Side-chain replacements in a minibinder against a pentapeptide repeat protein

An exposed tyrosine, one of several, offers its broad ring at the edge of this site, beside a face of small, nonpolar and charged side chains. The target is a pentapeptide repeat-containing protein from Lachnospiraceae, possibly just one domain of it.

Target sequence: MLPQEKMRWIGQTTYEKYQQRGFPEGCLNQVVLCGIKLEQLPKNFSIQQSRLYECRIRGMVLKQLDLSGCVITDCIFDSLQIESLKAAGAWIHGTVFSGNRFGRFDLSDTRINYSCIQDCETRFLHLDRAILNSAYFYRIKYQSVTGQETLNMKLSGATGEEIENYKQCVSAAIF

Starting binder: MAEFIREQSFALRKMNVKELEKALEALQSVLKRMEEEGSEDPDLKHVIKLLIKVAEVFLDRKRRQ

The 65-residue binder was modelled with helices 1 and 3 against the target's strands and loops. All structures and binding outcomes here were computed, and none was measured. Replaced residues are always the binder's, and the residues they touch are the target's.

Trial 1 was E56->F/R64->L, both on helix 3. E56 had lain against I76 and formed salt bridges with target R56 and R58, while R64 paired with E39. The variant ranked worse than the start. The pose shifted, the new side chains only grazed the arginines, and binder D60 switched from target R58 to R56. Lost charge pairing was a plausible cause, though neither replacement was isolated.

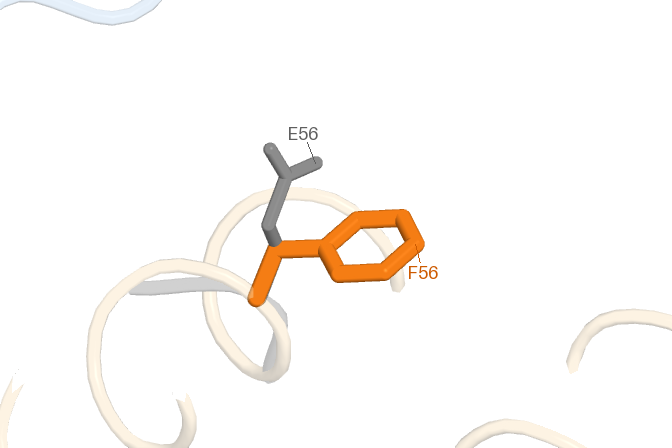
E56->F with the old binder laid onto the new pose and no target residue near enough to draw; close-ups show old side chains gray, new ones orange and target residues blue. Here and below, any dashes link polar atoms that lie close in one sampled model; a bond that most other predictions lack is treated as absent in the text.

Trial 2 combined L50->R/R61->A. L50 had nestled among G94, Y114, S115 and Y136; R61 had paired with D78 and hydrogen-bonded to S98. Predicted binding was far weaker, and the binder could not be placed reliably. Pushing a charge into a snug patch while deleting a polar anchor could explain that.

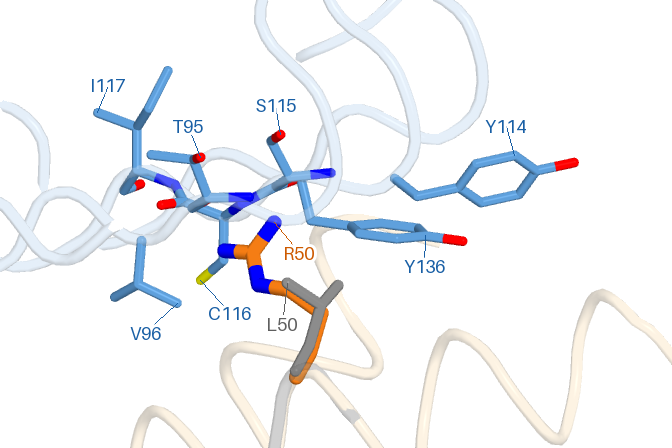
L50->R laid onto the earlier pose, near target V96, Y114, S115 and Y136.

Trial 3 made R13->L/E56->Q. On helix 1, R13 had bridged to D119 while resting against the like-charged R139, and E56 had held target R56 and R58. This design came out behind in the prediction. L13 still touched R139, Q56 found no lasting partner, and binder D60 picked up target R56. Relieving the repulsion from R139 apparently did not repay the lost salt bridges.

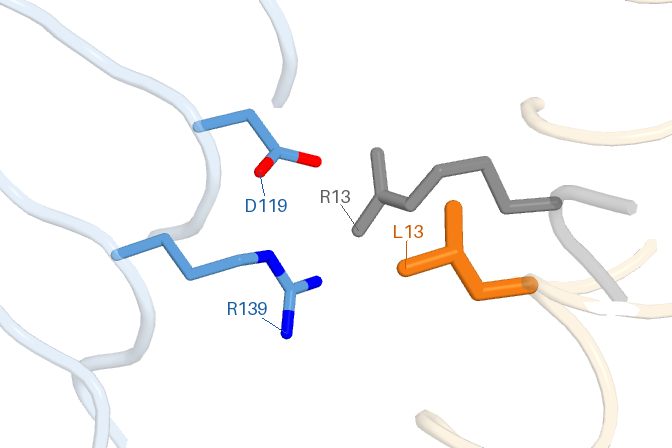
R13->L beside target D119 and R139.

Trial 4 tried F10->L/K53->E. F10 had no stable contact, whereas K53 lay across D74, I76 and V96, pairing with D74 and hydrogen-bonding to the G94 backbone. The result was far inferior by the score. No dependable pose emerged, but a glutamate would be expected to repel D74 and could not donate that hydrogen bond.

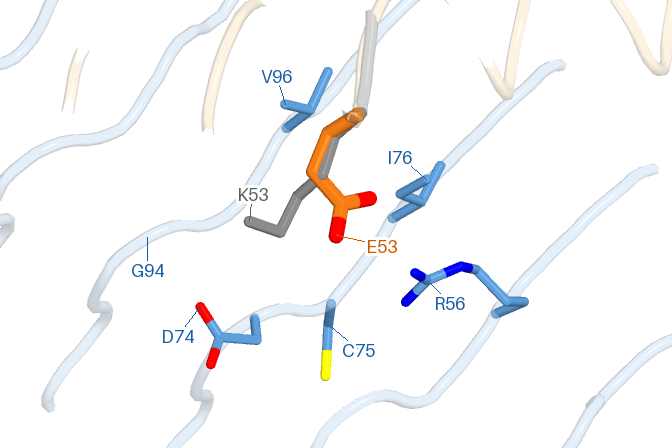
K53->E laid onto the earlier pose, near target D74, I76, G94 and V96.

Trial 5 introduced R6->L/F58->S. R6 had leaned on Y138, and F58 only brushed Q118 and D119. The pair ranked far worse. L6 touched Y136 instead, S58 stayed clear of the target, and binder R61 settled against S98. These modest changes hardly explained so large a drop; losing the phenylalanine may also have loosened the binder's own helical bundle.

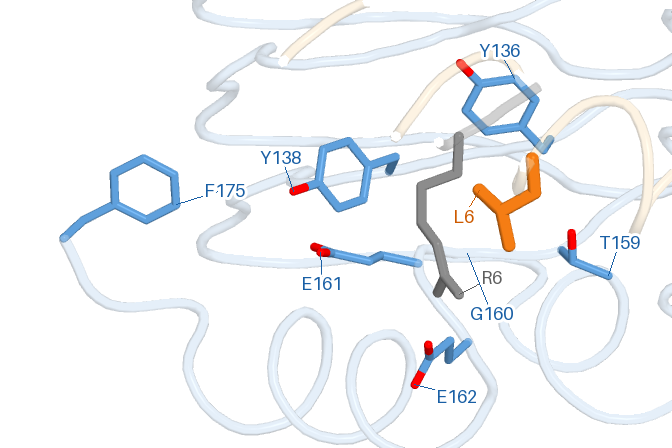
R6->L with target Y136, Y138 and their neighbours.

Trial 6 paired F10->A/E56->F, changing a residue with no regular partner and the glutamate facing target R56, R58 and I76. Predicted binding was about unchanged. A10 made no lasting contact, F56 rested on target R56, and binder V54 and R64 gained packing on Q118 and R58, respectively. The glutamate thus looked dispensable, pointing to R64->L as the likelier cost in trial 1.

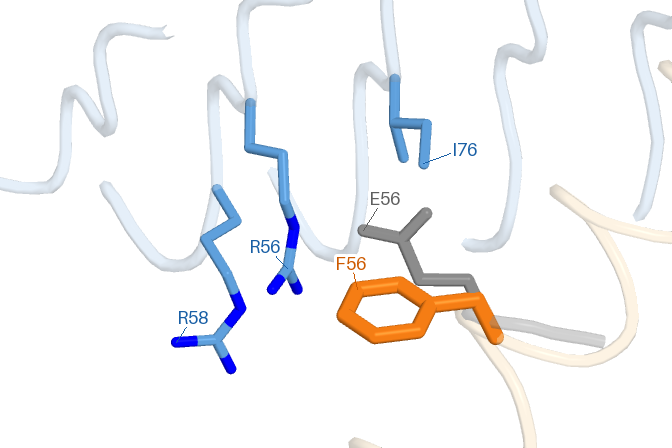
E56->F with target R56, R58 and I76.

Trial 7 was V54->K/R64->N. V54 had sat on V96, and R64 had paired with E39. By the score, the variant was inferior. K54 hydrogen-bonded to Q118, but N64 held nothing. Binder L50 traded Y114 for C116, and binder D60 lost its bridge to R58. The new hydrogen bond probably could not offset the lost packing and charge pairs.

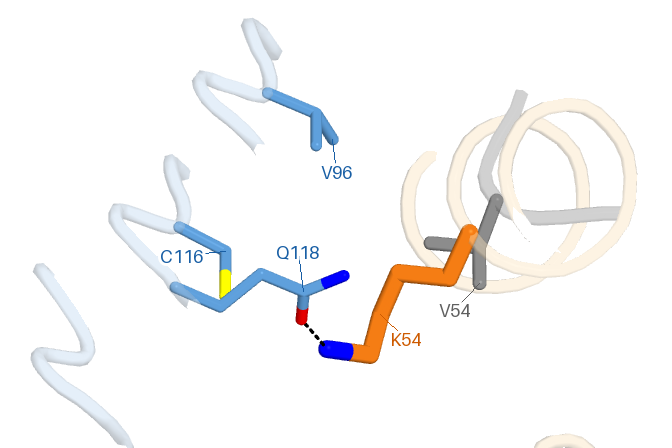
V54->K near target V96, C116 and Q118.

Trial 8 brought D43->S/K53->F. D43 had hydrogen-bonded to Y114, and K53 had engaged D74, G94, I76 and V96. The design fell far behind in the prediction, and its placement was uncertain. A rigid, uncharged ring seemed a poor substitute for a lysine reaching D74, although D43->S may have contributed.

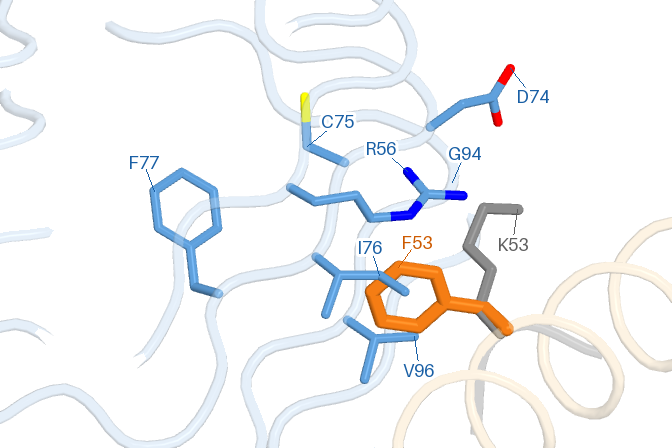
K53->F laid onto the earlier pose, near target D74, I76, G94 and V96.

Trial 9 used I5->F/K53->I. I5 had rested on Y136, while K53 combined packing with bonds to D74 and G94. It ranked worse than the best design so far, still the start. F5 covered Y136 and C116, and I53 retained packing on D74, I76 and V96 without the polar bonds. Together with the other K53 variants, this suggested that the lysine's charged tip mattered.

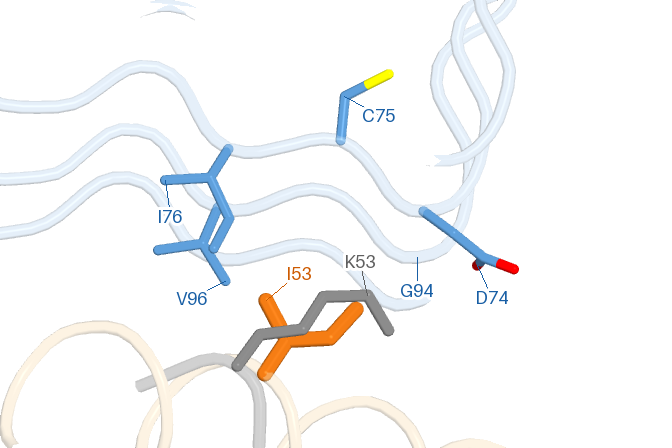
K53->I with target D74, I76, G94 and V96.

Trial 10 made R6->M/V54->M, at positions that had touched Y138 and V96, respectively. Predicted binding was weaker. M6 moved to Y136 and Y166, and M54 to C116. Binder F10 gained Y138 and binder R13 hydrogen-bonded to Q118, yet these additions seemingly did not make up for the original contacts.

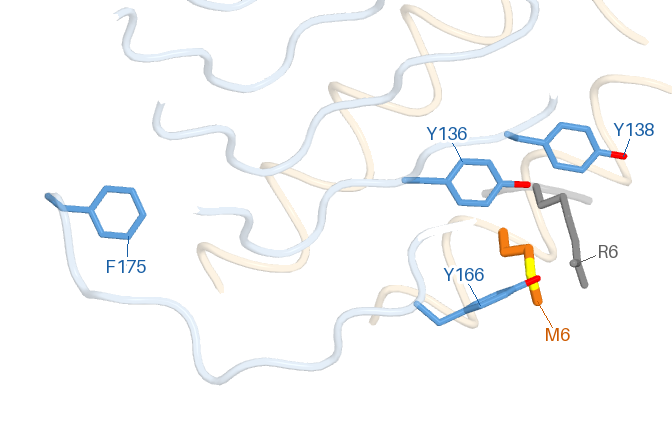
R6->M among target Y136, Y138, Y166 and F175.

Trial 11 was A11->K/E21->K, on helices 1 and 2, where neither residue had a steady target partner. The design ranked about level. Neither lysine found a partner either, so extra positive charge away from the interface appeared to matter little.

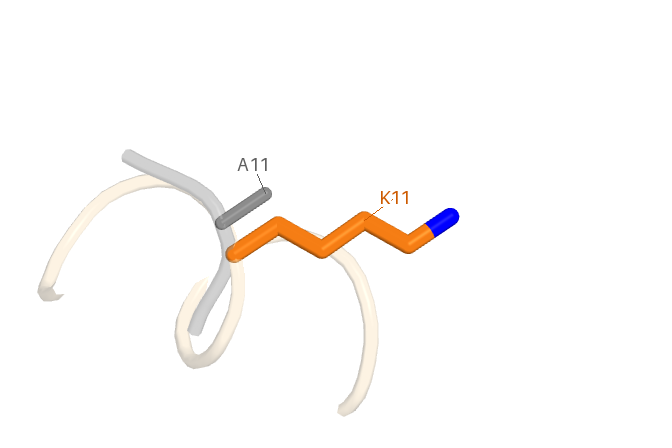
A11->K, with no target residue close enough to draw.

Trial 12 tested H46->F/D60->E. H46 had touched Y114, and D60 had bridged to R58 while sitting near the like-charged D78. The prediction put it roughly even with the start, which was retained. F46 contacted H93 as well as Y114, while E60 touched R58 without a salt bridge. A gain and a loss may have cancelled, or both may have been minor.

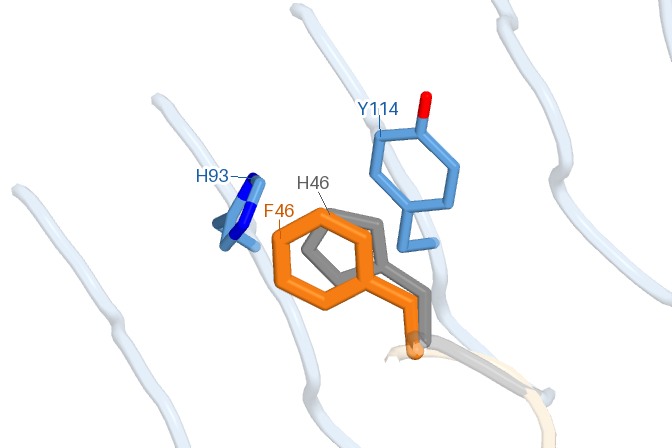
H46->F beside target H93 and Y114.

Trial 13 combined P42->E/V54->I. P42, early in helix 3, had no persistent contact, and V54 lay on V96. This variant ranked better and became the best design so far. I54 kept V96 and reached C116, binder V57 gained S98, and E42 stayed off the target. Isoleucine probably filled more space while keeping valine's branched shape, though E42 might have helped through the helix itself.

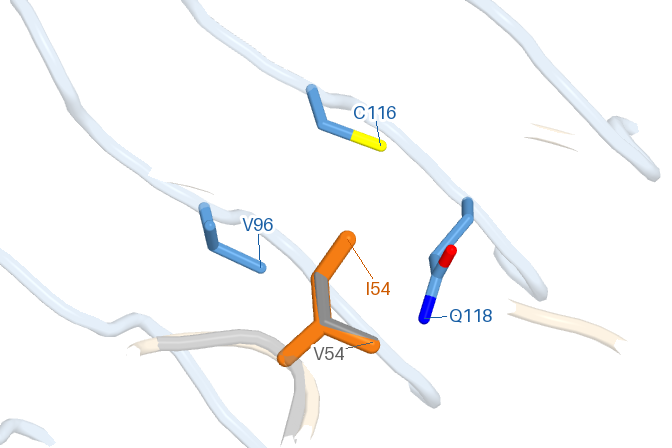
V54->I with target V96, C116 and Q118.

Trial 14 added I5->M/E56->M to that design. I5 had touched Y136, and E56 had contacted target R56, R58 and I76. The score was essentially unmoved, and neither replacement was kept. M5 spread across C116, Y136 and Y138, while M56 only skimmed target R56. Binder V57 and D60 lost their packing on S98 and R58, respectively, perhaps offsetting the gain on helix 1.

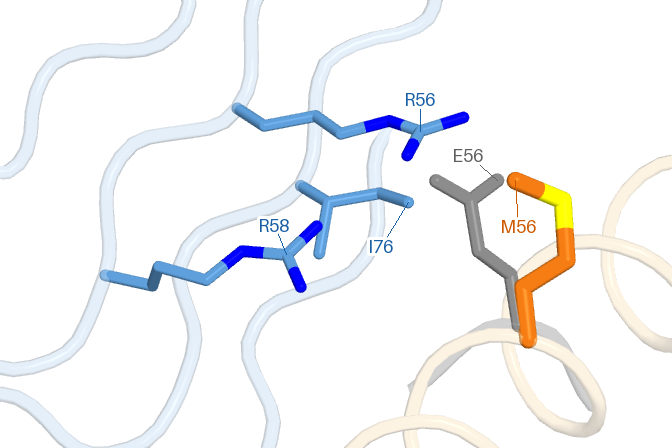
E56->M near target R56, R58 and I76.

Trial 15 applied R13->H/L50->T to the trial 13 design. R13 had paired with D119, and L50 had filled the patch by G94, Y114, S115 and Y136. Predicted binding was much weaker. The pose moved, H13 lost contact, and T50 merely brushed V96, Y114 and C116. Binder I54 also left C116, and binder V57 left S98. Threonine was likely too small to seat the helix, with the missing salt bridge a possible added cost.

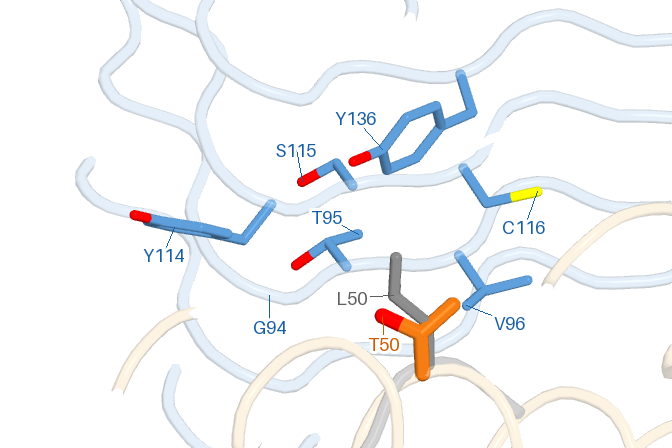
L50->T among target G94, V96, Y114, S115, C116 and Y136.

Trial 16 made S9->T/F10->E, also on the trial 13 design. S9 had hydrogen-bonded to Q118, and F10 just grazed Y138. The variant came out ahead in the prediction, and both replacements were kept. T9 preserved the Q118 bond and added packing on Y138, while E10 lay against Y138 and hydrogen-bonded to it. Binder I54 lost C116. Closer engagement of the tyrosine probably helped, though the credit could not be divided.

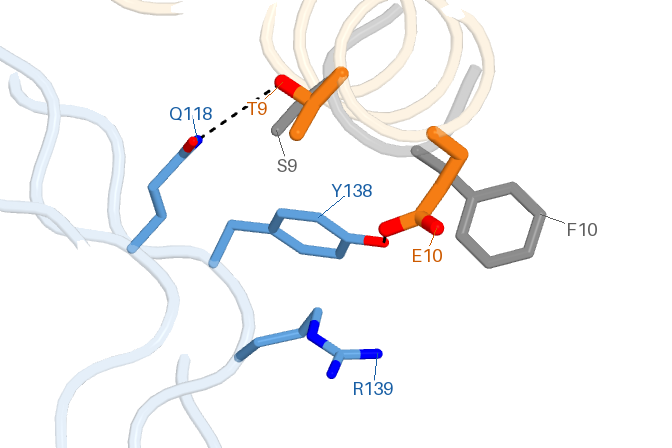
S9->T/F10->E with target Q118, Y138 and R139.

The best design overall carried S9->T/F10->E/P42->E/V54->I. It ranked far better than the start, and its interface was predicted with confidence.

Final binder: MAEFIREQTEALRKMNVKELEKALEALQSVLKRMEEEGSEDEDLKHVIKLLIKIAEVFLDRKRRQ

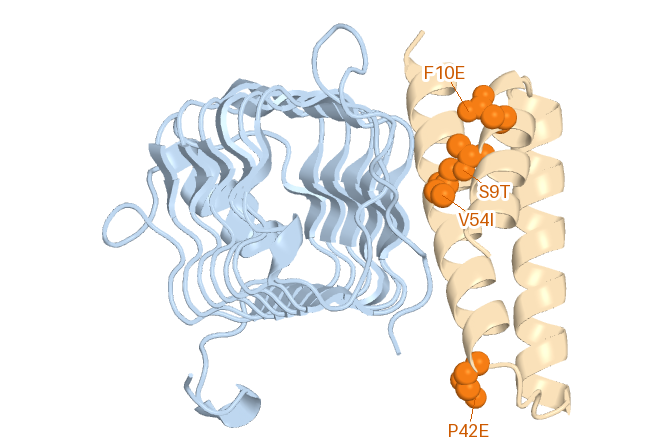
The whole final complex, with the target pale blue, the binder pale orange and side chains that differ from the start as orange spheres.

Since replacements always came in pairs, what this target wants from a binder remains an inference. On helix 3, the predictions favored leucine at 50 against target Y114 and Y136, lysine at 53 for target D74 and G94, and a branched nonpolar residue at 54, preferably isoleucine, over target V96. Arginines at 61 and 64, facing target D78 and E39, looked worth keeping. On helix 1, they favored threonine at 9 and glutamate at 10 around target Q118 and Y138, with arginines at 6 and 13 for target Y138 and D119. Binder positions 46, 56 and 60 appeared more forgiving. The predictions argued against charged or small polar residues at 50, losing the positive charge at 53, long flexible side chains at 54, and combining leucine at 6 with serine at 58.